Swapping Residues on a Three-Helix Minibinder: Questions and Answers

The target is an ArnR1-like winged helix-turn-helix domain-containing protein from Archaea.
Target sequence: MVRKDYRSHVGVILRILEVIASQNSTGVTKIIRDANLAYNRAKTYLNRLEQRGYIERIEQGRSKPYRLTEKGREFLKVLRWAEGFFDSLGFPL
Starting binder sequence: HVSKKIRKEEELFVKFVIILLREYADFSEEEIEEVVKKLREEWKKNKEELSSEEYERRFRNQFRNFLPSMIALTEFFTGDEALLKELREALNN

Predicted starting complex, target first:
């Protein structure tokens, strides 16, 4: 999703999964910073992604970072396909 | 000139695009109209360049390749059970 006045749900989910995929595991603070999200919005998306099995929390001391599941990696491919498809029509998400 | 089956698949893809963009990509109705227009122009160009049989084979192959992604996006972003039913039925045909 290309940024504008405010990002869509699709664009935000894509950015979150990209940030998580860029490392083996990613904490909430880094996700919020790198995806440029308000904390409450980020938590809403992360809870939905976790509930549906796209991401999982790792028990790592007091830090509980996220990583992509296999389902999450496949969904990232789906989101990138959507991004590319609409971008090719001249309408970046 | 395309078959009834292909026309139904074209319209199902358009329906998916409208719902995704309106509800989860934050597109205005004017932007959605432009996307749909571009998509139909692309299909019209293909119909002019290919025989009916070649257009239908190419469109159906692409549509079927897209269906799993369309289902995944619809499951995650929308609670539109009717659209999900249509997409899943199309996958089985």
């Amino acid at each position: 999703m290309v940024r504008k006045d405010y990002r869509s749900h699709v664009g935000v989910i894509l950015r979150i999964l990209e940030v998580i995929a860029s490392q083996n595991s990613t904490g909430v603070t880094k996700i919020i910073r790198d995806a440029n999200l308000a904390y409450n919005r980020a938590k809403t998306y992360l809870n939905r992604l976790e509930q549906r099995g796209y991401i999982e929390r790792i028990e790592q001391g007091r830090s509980k970072p996220y990583r992509l599941t296999e389902k999450g990696r496949e969904f990232l491919k789906v989101l990138r396909w959507a991004e590319g498809f609409f971008d090719s029509l001249g309408f970046p998400l | 000139h395309v078959s009834k089956k292909i026309r139904k698949e074209e319209e199902l893809f358009v329906k998916f695009v409208i719902i995704l963009l309106r509800e989860y990509a934050d597109f205005s109705e004017e932007e959605i109209e432009e996307v749909v227009k571009k998509l139909r122009e692309e299909w019209k160009k293909n119909k002019e360049e290919l025989s009916s049989e070649e257009y239908e084979r190419r469109f159906r192959n692409q549509f079927r390749n897209f269906l799993p992604s369309m289902i995944a996006l619809t499951e995650f972003f929308t609670g539109d059970e009717a659209l999900l039913k249509e997409l899943r039925e199309a996958l089985n045909n």
Every structure and every verdict on binding below comes from computation, not from experiment.

1. Q: The starting design is the current lead. In its loop after helix 1, Asp26 touches the target's Ser8; in helix 2, Glu34 lies against the target's Phe91. The variant makes two swaps, D26Y and E34A. Could you tell me whether they are likely to hurt the interaction with the target?
A: No, they are predicted to help, and the variant becomes the current lead. Tyr26 now reaches Arg7, Ser8 and His9, with a hydrogen bond to His9, while Ala34 still touches Phe91. Losing a negative charge beside greasy Phe91 may be part of the gain, but the two swaps came together and can't be credited separately.

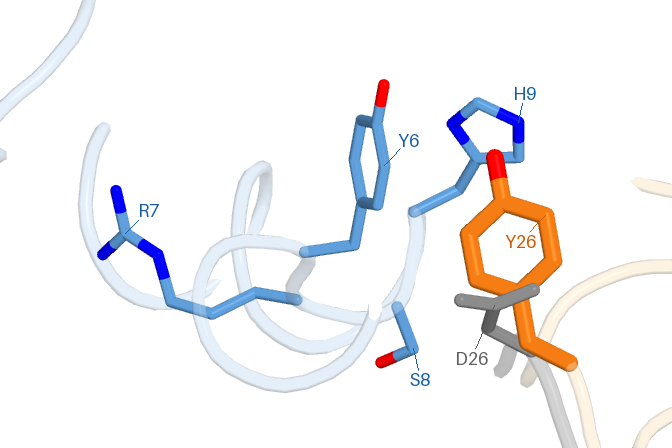
D26Y, with the old side chain in gray, the new one in orange and the target's Tyr6, Arg7, Ser8 and His9 in blue. In every panel, a dashed line is a polar contact in that particular model; the text goes by what most predictions agree on, which may be fewer bonds.

2. Q: Tyr24, near the end of helix 1, pairs backbone to backbone with the target's His9. Does Y24F, made alone, reduce the binder's predicted affinity for the target?
A: No, it is predicted to raise it, and Phe24 joins the current lead. The backbone pairing moves to Val10, and the binder's Glu31 gains a salt bridge with the target's Arg3. The swap removes only a hydroxyl and keeps the ring, so perhaps that polar group was poorly placed here; the contacts don't settle it.

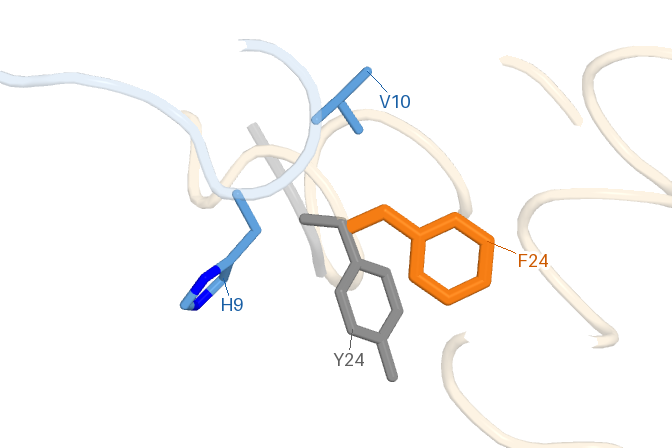
Y24F beside the target's His9 and Val10.

3. Q: Phe13, in helix 1, rests on the target's Phe85. Ser52, in helix 3, has no steady contact with the target. Is the pair F13M and S52D likely to be harmful to binding?
A: No, it is likely neutral by prediction, so the current lead stays as it was. Met13 still covers Phe85, which fits one greasy side chain standing in for another. Asp52 touches nothing. Glu31 loses its salt bridge with Arg3, yet the ranking barely moves.

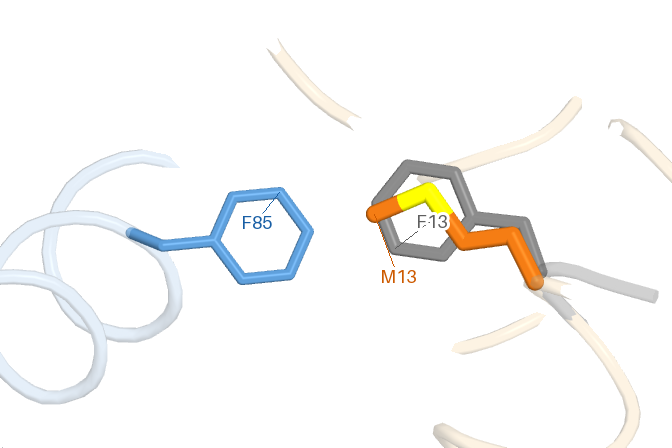
F13M against the target's Phe85.

4. Q: In helix 2, Leu39 sits on the target's Phe85. In helix 3, Leu73 fits against Val10, Phe75 and Leu79. Does the pair L39F and L73I weaken or strengthen predicted binding to the target?
A: It weakens it, by a large margin, and the lead is unchanged. Phe39 spreads over Phe85 and Leu89, while Ile73 gives up its three partners for Val78. A ring at 39 may be too bulky for the space, though the two swaps can't be told apart here.

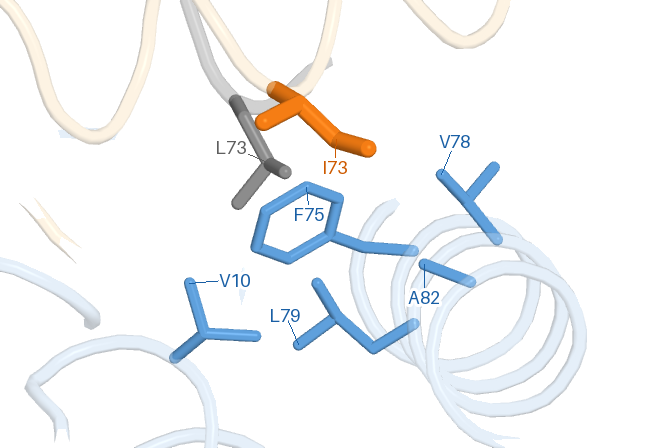
L73I among the target's Val10, Phe75, Val78, Leu79 and Ala82.

5. Q: Four swaps come together: V35L in helix 2, and A72V, L73K and F77M in helix 3. The old residues touch Phe86 and Phe91 (Val35), Phe75 (Ala72), Val10, Phe75 and Leu79 (Leu73), and His9 and Ile13 (Phe77). Could you tell me whether the set is likely to hurt the interaction?
A: Yes, it is predicted to hurt it badly, and the lead stays. The model no longer settles on a trustworthy placement, so there are no new contacts to read. Lys73 would put a positive charge among greasy residues, a plausible problem, but any of the four could contribute.

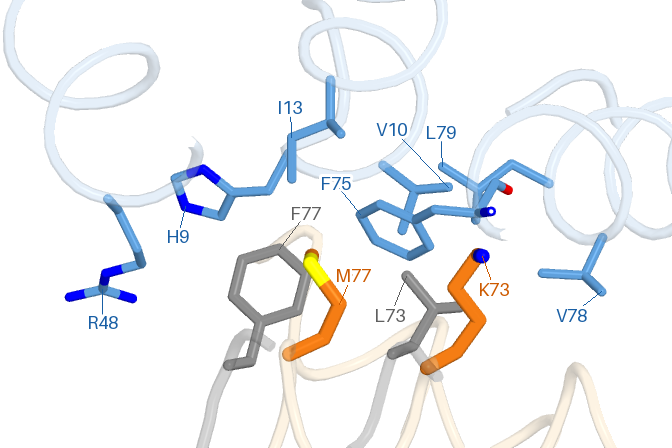
L73K and F77M, laid onto the earlier design's pose, near the target's His9, Val10, Ile13, Arg48, Phe75, Val78 and Leu79.

6. Q: Phe24 pairs through its backbone with the target's Val10, and Ala34 touches Phe91. Does the pair F24Y and A34E reduce the binder's predicted affinity?
A: Yes, it is predicted to reduce it, and the lead is kept. Tyr24 pairs with both His9 and Val10, and Glu34 still meets Phe91, so the local contacts look no poorer. A charge against greasy Phe91 may cost something, but the swaps aren't separated.

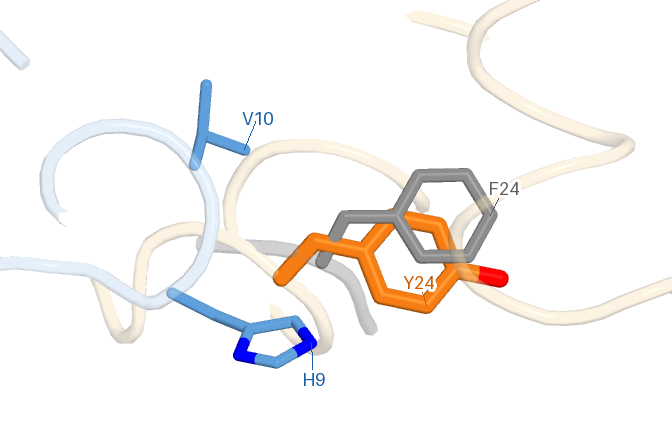
F24Y beside the target's His9 and Val10.

7. Q: Glu31, in helix 2, holds the target's Arg3 in a salt bridge. In helix 3, Gln62 touches Phe85, Phe66 covers Trp81, and Phe76 nestles among Ile13, Arg48, Leu49, Tyr54 and Phe75. Is the set E31I, Q62F, F66E and F76I likely to be harmful to binding?
A: Yes, it is likely very harmful by prediction, and the lead stands. Ile31 turns to Phe91, Phe62 keeps Phe85, and Glu66 gains a hydrogen bond to Trp81. Ile76 touches only Arg52, Tyr54 and Phe75. A smaller side chain probably fills that pocket less well, though four swaps share the blame.

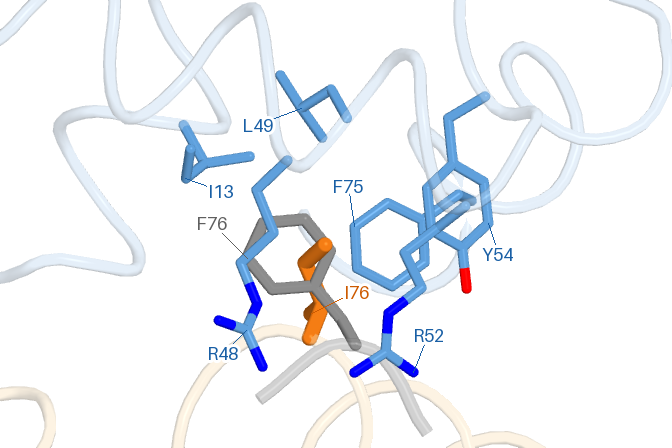
F76I among the target's Ile13, Arg48, Leu49, Arg52, Tyr54 and Phe75.

8. Q: Arg64, in helix 3, has no steady contact with the target. Does R64K, on its own, weaken or strengthen predicted binding?
A: It weakens it, and the lead is unchanged. Lys64 touches nothing either, while Glu31 trades its salt bridge with Arg3 for one with Arg7. The charge at 64 is the same as before, and the contacts don't explain the drop.

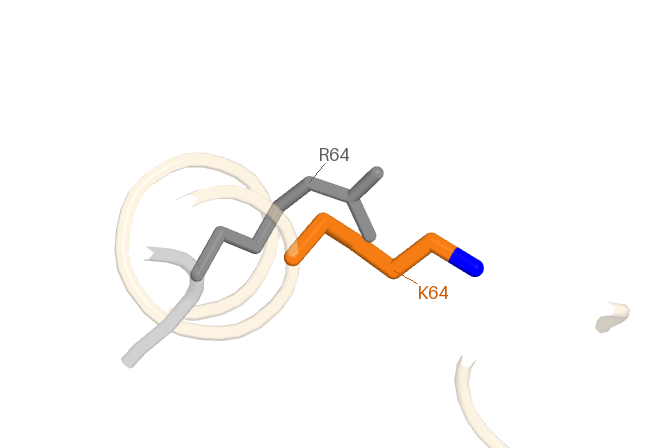
R64K, with no target residue close enough to be drawn.

9. Q: Val17 and Leu21, in helix 1, both press on the target's Phe86. Ala25, in the loop, makes a backbone hydrogen bond to Arg3, and Gln62 touches Phe85. Could you tell me whether V17M, L21E, A25N and Q62F together are likely to hurt the interaction?
A: Yes, they are predicted to hurt it severely, and the lead remains. No reliable placement emerges, so new contacts can't be described. Glu21 would set a charge against the greasy ring of Phe86, which may matter, but the set can't be untangled.

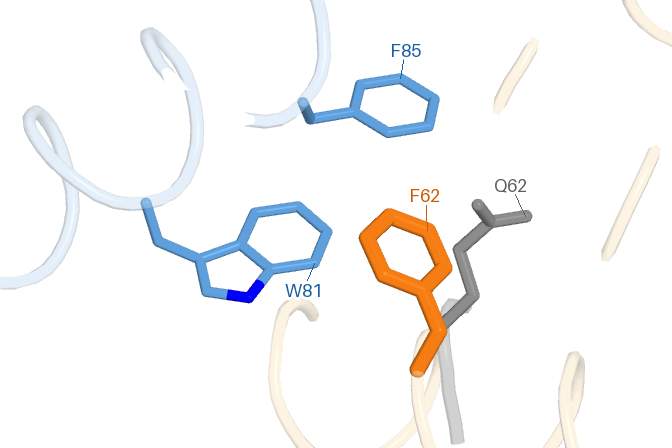
Q62F, laid onto the earlier design's pose, near the target's Trp81 and Phe85.

10. Q: Ala25 bonds through its backbone to Arg3, Glu42 in helix 2 grazes Ser88 and Leu89, Phe66 covers Trp81, and Ala72 touches Phe75. Does the set A25Y, E42L, F66Y and A72W reduce the binder's predicted affinity?
A: Yes, it is predicted to reduce it greatly, and the lead stays. Contacts actually multiply: Tyr25 adds Val10 and Leu93, and Trp72 adds Glu74 and Val78. But Phe24 loses its backbone pairing with Val10. Replacing tiny Ala72 with a large Trp may force a poorer fit, though the other swaps could matter too.

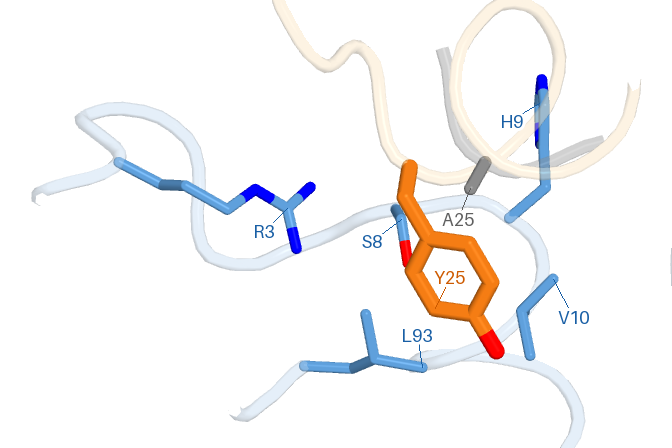
A25Y near the target's Arg3, Ser8, His9, Val10 and Leu93.

11. Q: Val35, in helix 2, sits between the target's Phe86 and Phe91. Is V35A, made alone, likely to be harmful to binding?
A: Yes, it is likely harmful by prediction, and Val35 is retained. Ala35 still meets Phe91 but no longer reaches Phe86. The smaller side chain probably leaves greasy surface uncovered.

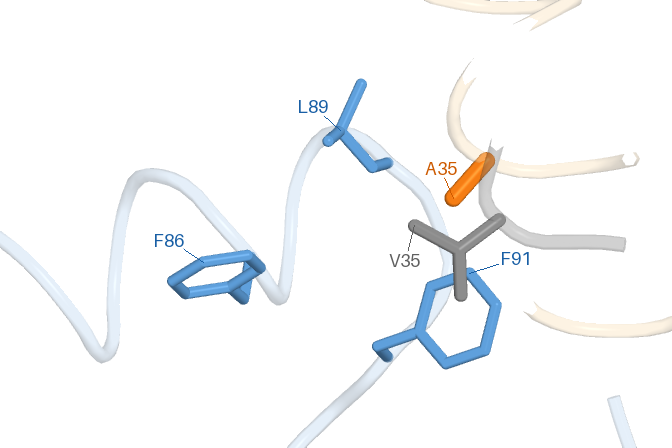
V35A near the target's Phe86, Leu89 and Phe91.

12. Q: Phe13 sits on Phe85. Tyr26 touches His9 and bonds through its backbone to Arg3, Glu31 holds Arg3, and Gln62 touches Phe85. Does the set F13W, Y26F, E31F and Q62E weaken or strengthen predicted binding?
A: It weakens it, by a wide margin, and the lead is unchanged. The binder takes up a different pose: Trp13 covers Trp81 and Phe85, Phe26 lands among Ile13, Tyr45 and Arg48, Phe31 meets Phe91 and Leu93, and Glu62 touches nothing. E31F removes the charge that paired with Arg3, which may contribute, but no single swap can be blamed.

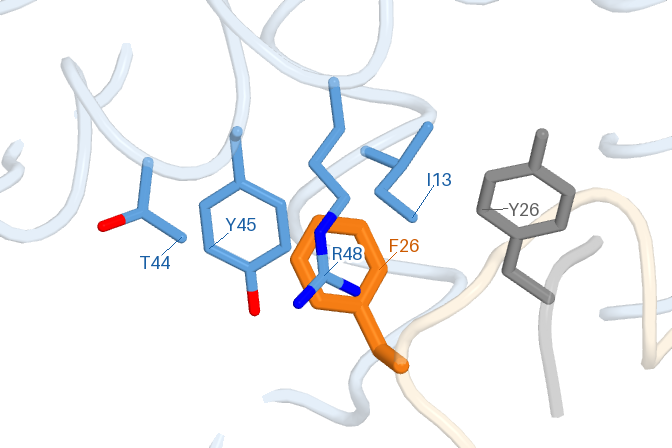
Y26F near the target's Ile13, Thr44, Tyr45 and Arg48, with the old binder laid onto the new pose.

13. Q: Leu39 rests on the target's Phe85. Could you tell me whether L39Y, made alone, is likely to hurt the interaction?
A: Yes, it is predicted to hurt it badly, and Leu39 stays. Tyr39 touches both Phe85 and Leu89, but elsewhere Val17 slips off Phe86 and Phe27 off Leu93. The larger side chain may push its neighbors out of place.

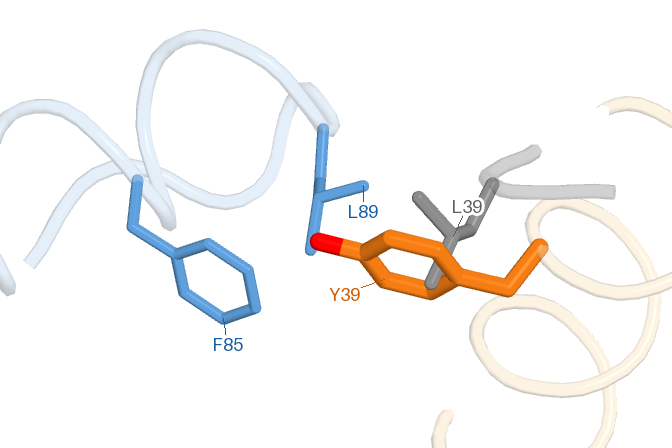
L39Y against the target's Phe85 and Leu89.

14. Q: Leu20, in helix 1, lies on the target's Phe86. Does L20I, made alone, reduce the binder's predicted affinity?
A: Yes, it is predicted to reduce it, and Leu20 is kept. Ile20 has no steady contact, and both Leu39 and Gln62 lose Phe85. Leu and Ile are equally large and greasy, so the difference in branching probably matters.

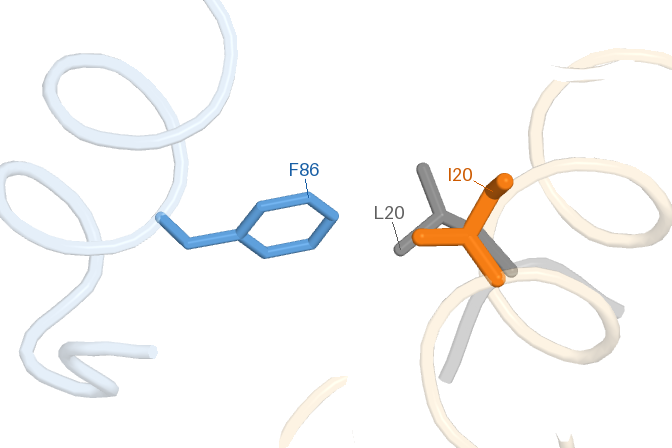
L20I near the target's Phe86.

15. Q: Val35 touches Phe86 and Phe91, Asn65 covers Trp81, and Leu73 meets Val10, Phe75 and Leu79. Glu75 makes a backbone hydrogen bond to Arg52. Is the set V35M, N65V, L73Y and E75V likely to be harmful to binding?
A: Yes, it is likely very harmful by prediction, and the lead stands. The pose shifts. Met35 adds Leu93, but Tyr73 keeps only Phe75, and Val65 and Val75 touch nothing. Tyr73 is bulkier and more polar than Leu, which may suit that greasy spot poorly, but the swaps came as a group.

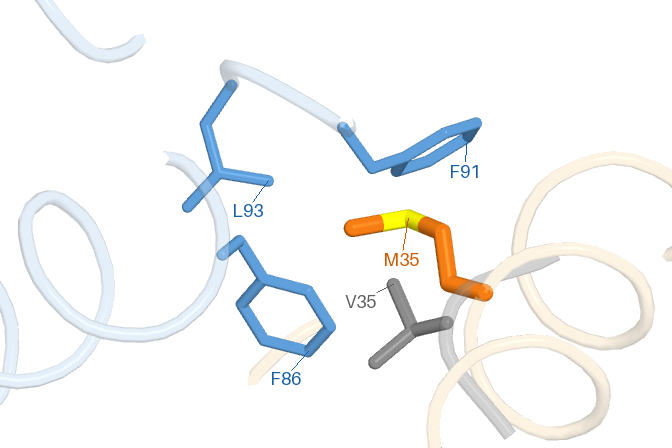
V35M near the target's Phe86, Phe91 and Leu93, with the old binder laid onto the new pose.

16. Q: Phe16, in helix 1, has no steady contact. Tyr26 touches His9 and bonds through its backbone to Arg3, Gln62 touches Phe85, and Phe77 meets His9 and Ile13. Does the set F16L, Y26N, Q62D and F77V weaken or strengthen predicted binding?
A: It strengthens it, and the variant becomes the current lead. Asn26 touches Ser8, Asp62 spans Trp81 and Phe85, Val77 keeps His9, and Leu16 still touches nothing. Phe24 now pairs with His9 as well, and Leu20 reaches Leu93, while the contacts with Arg3 from Phe27 and Glu31 vanish. Smaller side chains at 26 and 77 may let the binder settle better, but the credit can't be divided.

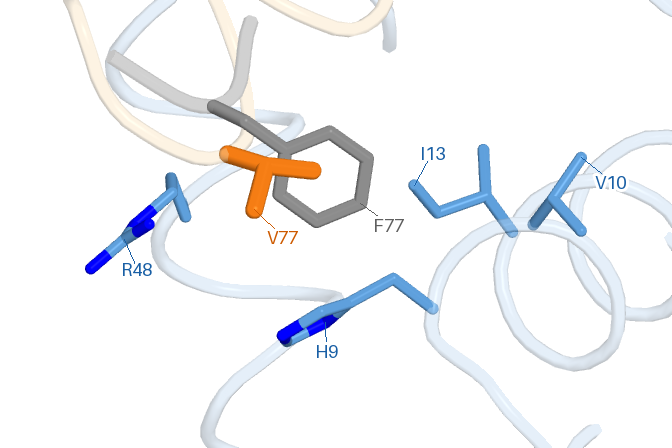
F77V near the target's His9, Val10, Ile13 and Arg48.

This last lead is the best design overall, predicted to bind far better than the start.
Final binder sequence: HVSKKIRKEEELFVKLVIILLREFANFSEEEIEAVVKKLREEWKKNKEELSSEEYERRFRNDFRNFLPSMIALTEFVTGDEALLKELREALNN

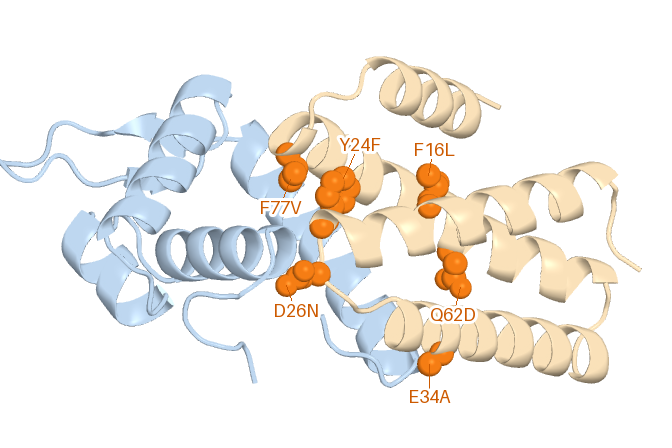
The whole final complex, with the target pale blue, the binder pale orange and the side chains that differ from the start shown as orange spheres.

What does this target want from a binder? The predictions favor a greasy face that covers its exposed aromatic residues. In helix 1, Phe13, Val17, Leu20 and Leu21 cover Phe85 and Phe86. Met seems acceptable at 13, but Ile at 20 does not. Position 24 favors Phe, whose backbone pairs with His9 and Val10.

In helix 2, Val35 bridges Phe86 and Phe91, and trimming it to Ala is costly. Small, uncharged Ala34 looks preferable to Glu beside Phe91, though that swap never came alone. Leu39 should stay: Tyr alone does great harm, and Phe fared badly in company.

In helix 3, Phe76 fills a pocket lined by Ile13, Tyr45, Arg48, Leu49, Tyr54 and Phe75, while Leu73 covers Val10, Phe75 and Leu79. Every variant that changed either one was predicted to be far worse, always alongside other swaps. Phe66 on Trp81 and small Ala72 on Phe75 also look worth keeping, with the same doubt. Asn26, Asp62 and Val77 belong to the best design, but only as a group.

Avoid charges against the greasy patches, bulk where space is tight, and the assumption that more contacts mean stronger binding. Even Arg64, which touches nothing, is predicted to be better left alone.